# Mutating a helical minibinder against a bacterial pleckstrin homology domain protein

The starting design is a 66-residue minibinder with three helices, and it has no reliably predicted position on its target, a pleckstrin homology domain-containing protein from a Vulcanimicrobiota bacterium. All structures and outcomes here come from computation, not measurement.

Target sequence: MADIVIKDDQLDVKISLVDKLLGFHGSFHIPLAHVTNAFVSSFEDLELQYKLEGENFGFYKSVGVFANPEGLIFVDASGAGDVLVIETRGERFPRIAVQLPSDQDVNAVAHAITQRIPDSGPVE

Starting binder: DIGFMLAYNVALYFATPEERRELLRLFYMVRNAPSEDDMKRVFRRLMGLIEFVGDRAEAEMEAANQ

Structure prediction before any mutation:
Amino acid sequence: MADIVIKDDQLDVKISLVDKLLGFHGSFHIPLAHVTNAFVSSFEDLELQYKLEGENFGFYKSVGVFANPEGLIFVDASGAGDVLVIETRGERFPRIAVQLPSDQDVNAVAHAITQRIPDSGPVE
Amino acid sequence: DIGFMLAYNVALYFATPEERRELLRLFYMVRNAPSEDDMKRVFRRLMGLIEFVGDRAEAEMEAANQ
């Protein structure tokens, strides 16, 4: 799971120590100018085809670098429930898909991110 | 896998003596599970303990840096 922190001009995706070890990637610090969309999806809809780096415990958890026909995706999600998808440009990962702690409303977080995107609107 | 072995060894380093014994026991049980269903069940317990120890270690390191 990951924590989302929306700063003035930056989006932080905080990865736990154990998940950093499992996925070989630290936390993300993404300029909001590089964020193009945020929305709620499901683990099943991610269509992860290839694991490039990290761990895929399909019955439990996926964390690391994956690929599908649309490109690279970083994943930190358990096998069930809603997933926050962050789309970017100019970053290593066009998509970052993370599960939030159960005490956070993933729909509210996705909405809050989209409200902070420059030129963001209901388009797309 | 390398990511799992790193996480497991970090958990062993920060574990209490009781947690270390349980980590070792659960790791042995995963490797010797009589079925895939038993392996998955024990693996969930092993990962739960790794994450618990790892989360505590991270919190202690953050408190020490304040």

Each design mutates the reference, the best binder so far, and is compared with it. Mutations are always in the binder.

Design 1. The mutation is I to Y at position 2, in helix 1, where the unplaced starting design offers no dependable contacts. The design ranks about the same, and the reference stands. Y2 lies against the target's F24, but this aromatic pairing brings no evident advantage.

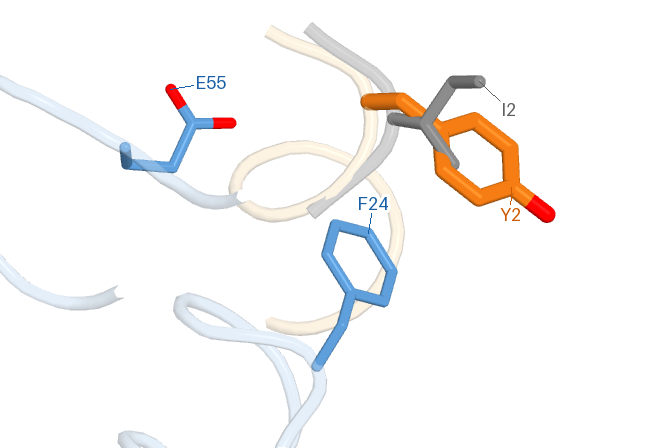
I to Y at position 2 near target F24 and E55, with the old side chain gray, the new one orange and target residues blue. Dashes in these pictures mark polar contacts in a single prediction; the text follows the consensus of the predictions, so the two can differ.

Design 2. Also in helix 1, A becomes Y at position 7, again with no known partner. This ranks worse and is dropped. The binder's placement stays uncertain, so no contact explains the result.

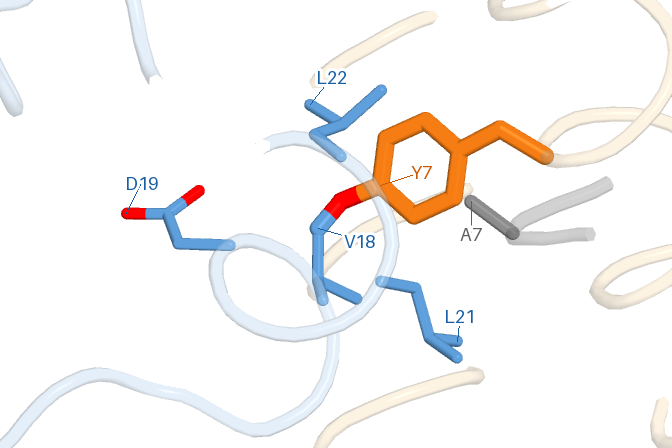
A to Y at position 7, with target V18, D19, L21 and L22.

Design 3. K changes to R at position 40, in helix 3, whose contacts are likewise undefined. The ranking is essentially unchanged, and K40 stays. Exchanging one long, positive side chain for another leaves the binder unplaced.

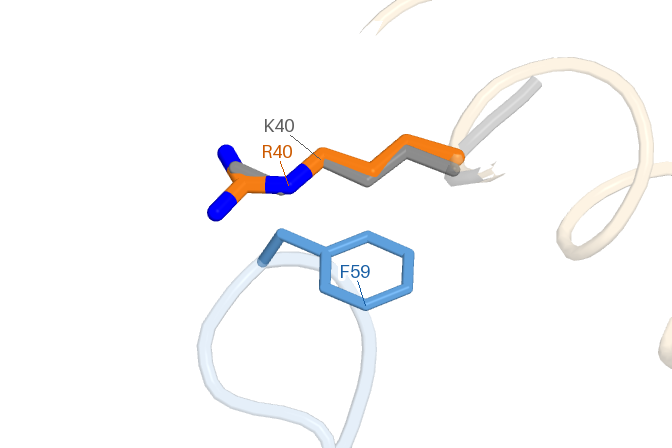
K to R at position 40, with target F59.

Design 4. Two charged residues without established contacts are replaced: D to G at position 1, in the loop before helix 1, and R to L at position 44, in helix 3. The design ranks better and becomes the reference, now with a defined pose. The backbone of G1 hydrogen-bonds to target E55, while L44 rests against target F59 and Y60. Removing an acid near E55 may ease repulsion, and leucine suits an aromatic surface, but neither mutation is tested alone.

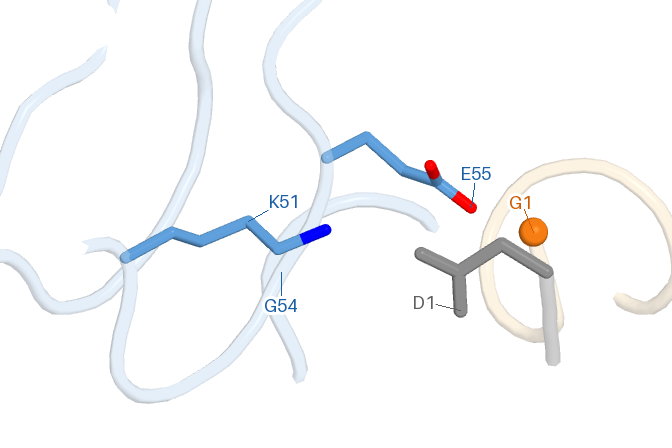
D to G at position 1, with target K51, G54 and E55.

Design 5. Helix 3 takes three mutations: M to Y at position 47, E to W at position 51 and D to L at position 55. In the reference, M47 touches target Y60, and D55 only grazes target S16. E51 lies against target V18 and Y60, hydrogen-bonds to Y60 and forms a salt bridge with K61, but sits near the like-charged D19. The result ranks far worse and is discarded. The pose becomes uncertain; two bulkier residues might crowd the interface, though the cause cannot be singled out.

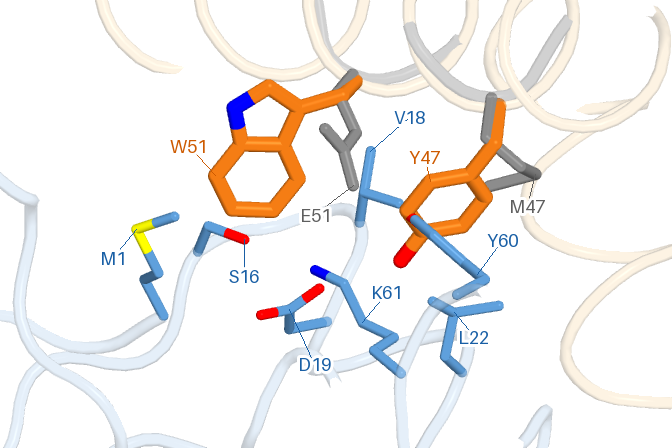
E to W at position 51 and M to Y at position 47, laid onto the earlier design's pose, with target residues including V18, D19, Y60 and K61.

Design 6. K to R at position 40 is paired with E to R at position 51. K40 touches target F59, and E51 lies between the target's negative D19 and positive K61. The pair ranks worse, so neither is kept. R40 still touches F59. R51 gains a hydrogen bond to target S16 and a salt bridge with D19, but now sits near the like-charged K61, and the binder's E58 loses its salt bridge with target K20. Reversing the charge seems to trade one repulsion for another.

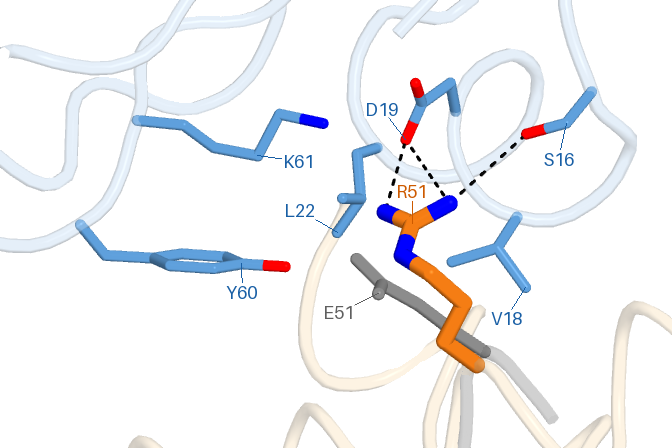
E to R at position 51, with target residues including S16, D19 and K61.

Design 7. The mutations are G to K at position 3, E to D at position 51 and E to D at position 58. G3, in helix 1, makes a backbone hydrogen bond to target E55, and E51 pairs with target K61. E58, in helix 3, touches target L17, hydrogen-bonds to its backbone and forms a salt bridge with K20. Ranking far worse, this design is set aside. It has no dependable pose. The shorter aspartates may fall short of their partners, or lysine may not fit where glycine does.

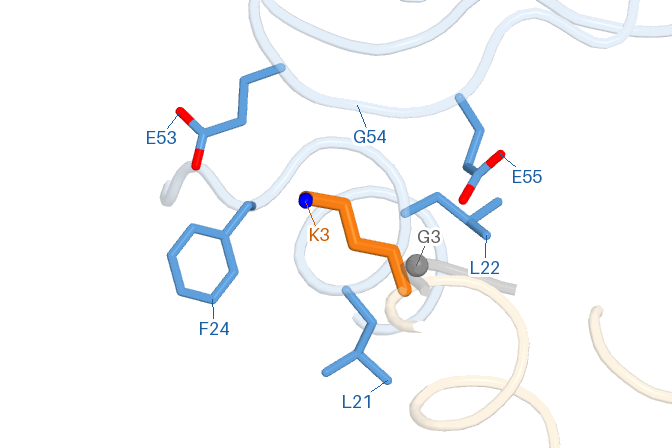
G to K at position 3, with target residues including L21, L22, F24 and E55.

Design 8. A single mutation, E to F at position 58, replaces the binder's partner for target L17 and K20. The design ranks far worse, and E58 stays. The pose is no longer reliable. Phenylalanine could offer L17 a nonpolar surface, but it can make neither the hydrogen bond nor the salt bridge, which probably accounts for the decline.

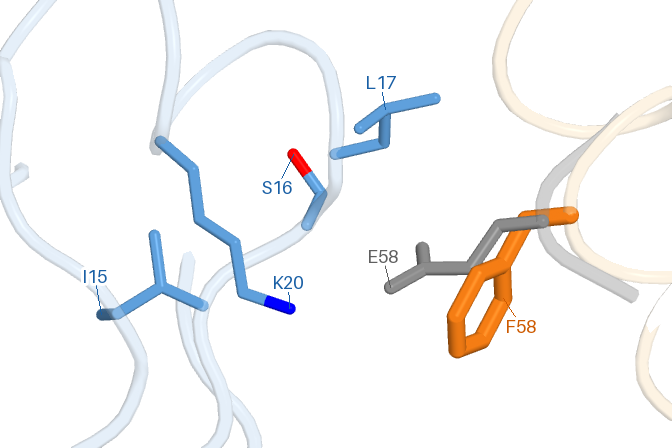
E to F at position 58, with target I15, S16, L17 and K20.

Design 9. E becomes V at both position 51, beside target Y60 and K61, and position 58, beside target L17 and K20. This combination ranks far worse and is not retained. The binder again lacks a settled placement. Valine is short, nonpolar and a poor helix former, so lost polar contacts and a less stable helix are both plausible causes.

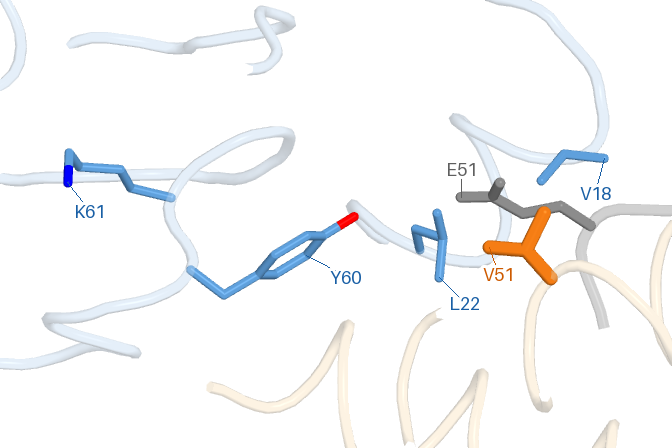
E to V at position 51, with target V18, L22, Y60 and K61.

Design 10. The mutation is E to Y at position 51, where the glutamate contacts target V18, Y60 and K61 and lies close to D19. It ranks far better, making this the new reference. Y51 rests against V18 and D19 and hydrogen-bonds to both D19 and K61. Its neutral hydroxyl can donate and accept hydrogen bonds, which likely lets it serve both charges while repelling neither.

Elsewhere, the binder's F4 gains contact with target F57, and its A7 with target L22. E58 loses its salt bridge with target K20, so that pairing appears dispensable.

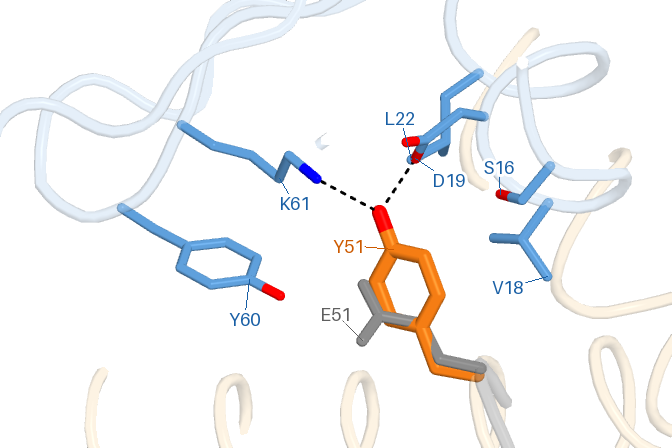
E to Y at position 51, with target residues including V18, D19, Y60 and K61.

Design 11. Three mutations come together: G to V at position 3, K to A at position 40 and L to Y at position 44. The backbone of G3 bonds to target E55, K40 touches target F59, and L44 touches both F59 and Y60. The outcome is a far worse rank, and the reference holds. No reliable pose remains. Alanine removes contact surface, while valine and tyrosine may crowd their sites; these effects cannot be separated.

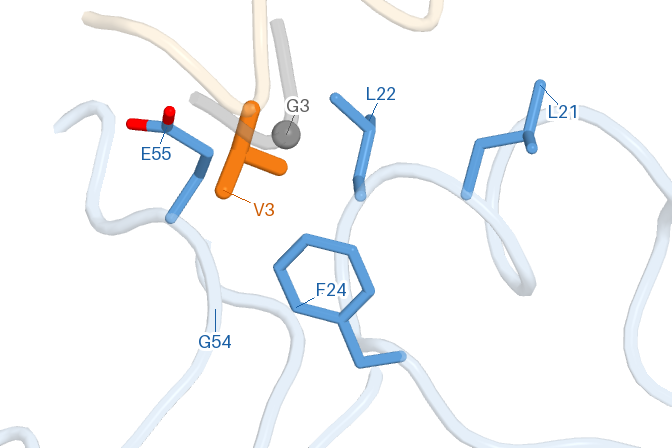
G to V at position 3, with target residues including L21, L22, F24 and E55.

Design 12. Each helix receives a mutation: V to L at position 10, F to H at position 27 and M to Y at position 39. V10 touches target L21, whereas F27 and M39 have no consistent target partner. The design ranks better, and all three mutations carry forward. L10 reaches target L17 as well as L21, Y39 meets target F59, and H27 still makes no lasting contact. The added nonpolar contacts may outweigh two that disappear, binder A7 with target L21 and binder I50 with target V18, but no single mutation can be credited.

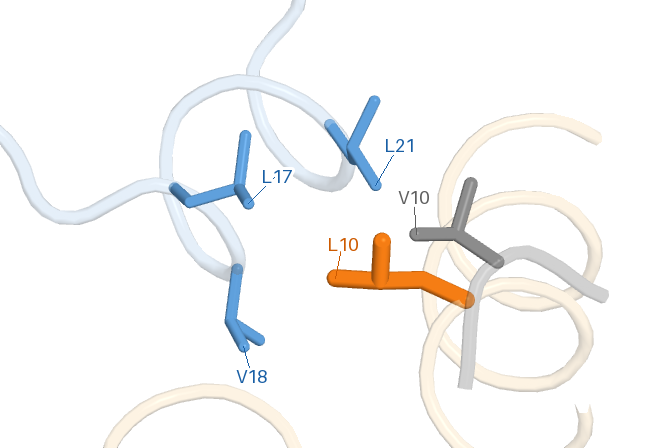
V to L at position 10, with target L17, V18 and L21.

Design 13. L changes to M at position 44, and E to I at position 58. L44 lies against target F59 and Y60, while E58 touches target S16 and L17 and bonds to the L17 backbone. Together they rank far worse and are dropped. M44 keeps both aromatic partners, and the binder's I50 regains target V18, but I58 retains only nonpolar contact with L17. The missing hydrogen bond is the likelier cause, in keeping with design 8.

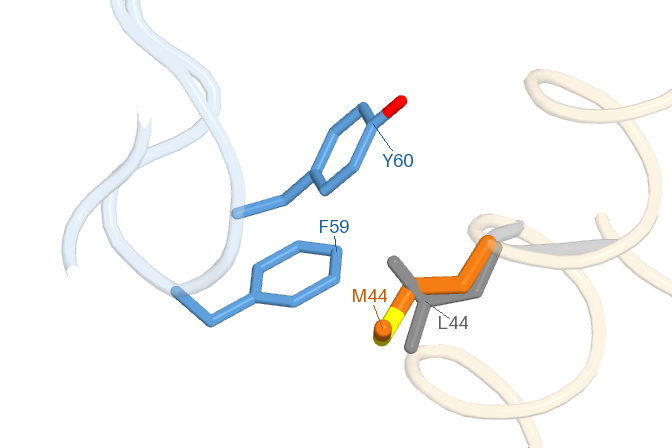
L to M at position 44, with target F59 and Y60.

Design 14. The mutations, both in helix 3, are F to L at position 43 and M to E at position 47. F43 contacts target F57 and F59, and M47 contacts target Y60. The ranking is far worse, leaving the reference in place. L43 merely brushes target G58. E47 touches target F57 and hydrogen-bonds to the G58 backbone, while the binder's Y51 loses its bond to target K61. Losing a ring and adding a charge both seem ill suited to this aromatic patch.

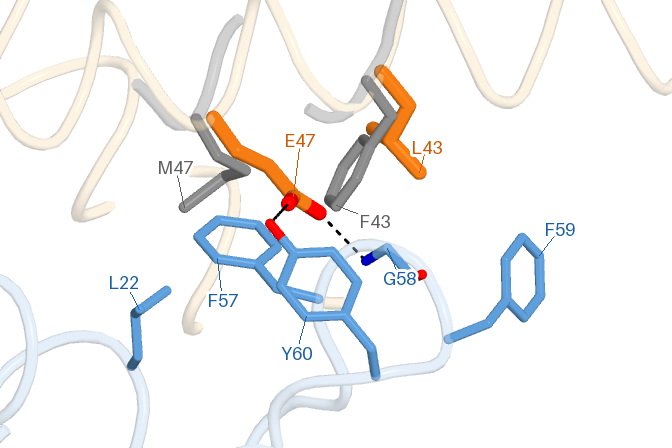
M to E at position 47 and F to L at position 43, with target L22, F57, G58, F59 and Y60.

Design 15. This design combines G to N at position 1, L to M at position 6 and F to M at position 43. G1 bonds to target E55 through its backbone, L6 in helix 1 touches target L21 and F24, and F43 touches target F57 and F59. It ranks worse and is not kept. N1 contacts E55 without the hydrogen bond, M6 keeps both partners, and M43 holds only F59. The binder's M47 picks up F57, but its Y39 loses F59. Either the lost bond or the rearranged aromatic contacts could be responsible.

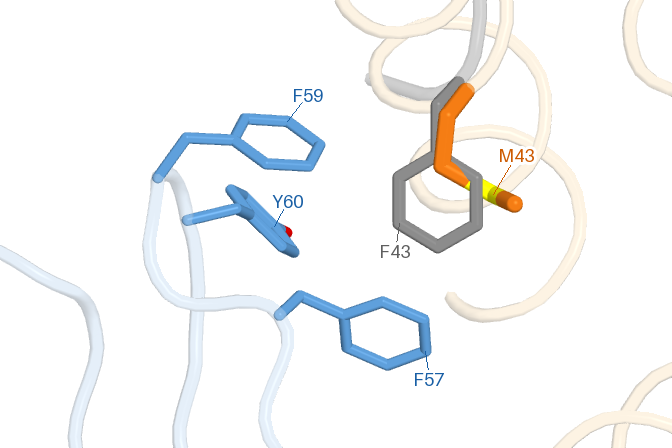
F to M at position 43, with target F57, F59 and Y60.

Design 16. Y becomes K at position 51, replacing the residue that touches target V18 and links target D19 and K61. This single mutation ranks far worse, so Y51 remains. K51 makes only a glancing contact with V18, and both hydrogen bonds are gone. As with arginine, a positive charge is probably unwelcome beside K61, even with D19 nearby.

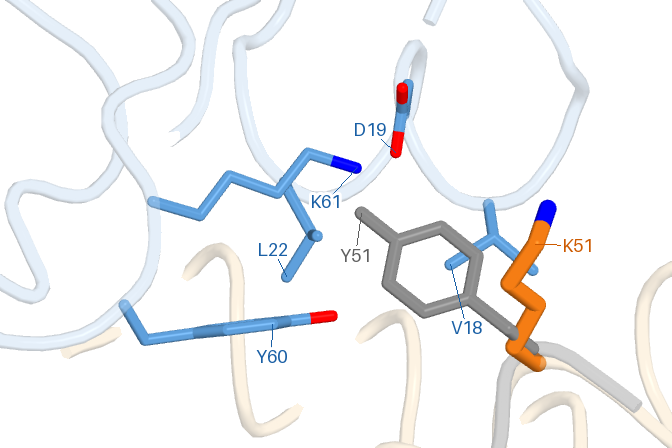
Y to K at position 51, with target residues including V18, D19 and K61.

Design 17. E changes to R at position 60, a helix 3 site with no regular target contact. The design ranks level with the reference, which is retained. R60 finds no partner either, which presumably explains why reversing this charge matters so little.

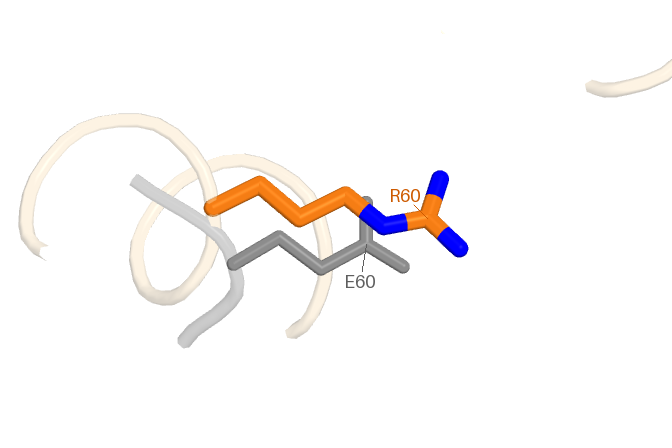
E to R at position 60, with no target residue close enough to be drawn.

Design 18. The mutation is L to M at position 10, where the leucine touches target L17 and L21. There is no appreciable change in rank, and L10 stays. M10 contacts the same two leucines, suggesting that either nonpolar side chain fills this space adequately.

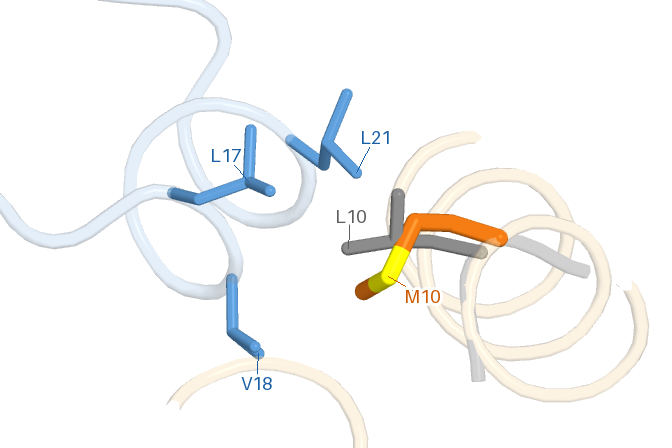
L to M at position 10, with target L17, V18 and L21.

The best design overall is design 12, which ranks far better than the start and has a confidently predicted interface. It carries G1 and L44 from design 4, Y51 from design 10, and its own L10, H27 and Y39.

Final binder: GIGFMLAYNLALYFATPEERRELLRLHYMVRNAPSEDDYKRVFLRLMGLIYFVGDRAEAEMEAANQ

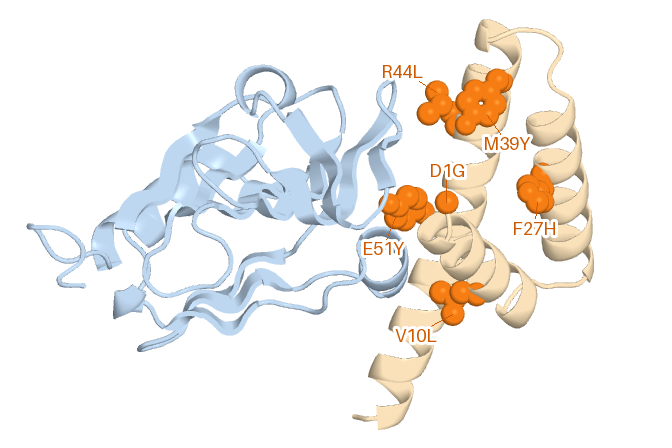
The whole final complex, with the target pale blue, the binder pale orange and side chains that differ from the start as orange spheres.

Against this target, the predictions favor nonpolar coverage of two patches. Binder I2, L6, A7 and L10 cover the target's L17, L21, L22 and F24, with methionine serving equally at position 10. Binder Y39, K40, F43, L44 and M47 cover the target's F57, F59 and Y60. Phenylalanine at position 43 and an uncharged residue at 47 appear preferable, though those positions change only alongside others.

The predictions also favor well-placed hydrogen bonds. The clearest gain is tyrosine at binder position 51, a neutral link between target D19 and K61. Glutamate at binder position 58 reaches the backbone of target L17, and the backbones of binder G1, G3 and F4 bond to target E55. The modelled results argue against a charge at position 51, a purely nonpolar side chain at 58 and, less certainly, anything larger than glycine at positions 1 and 3.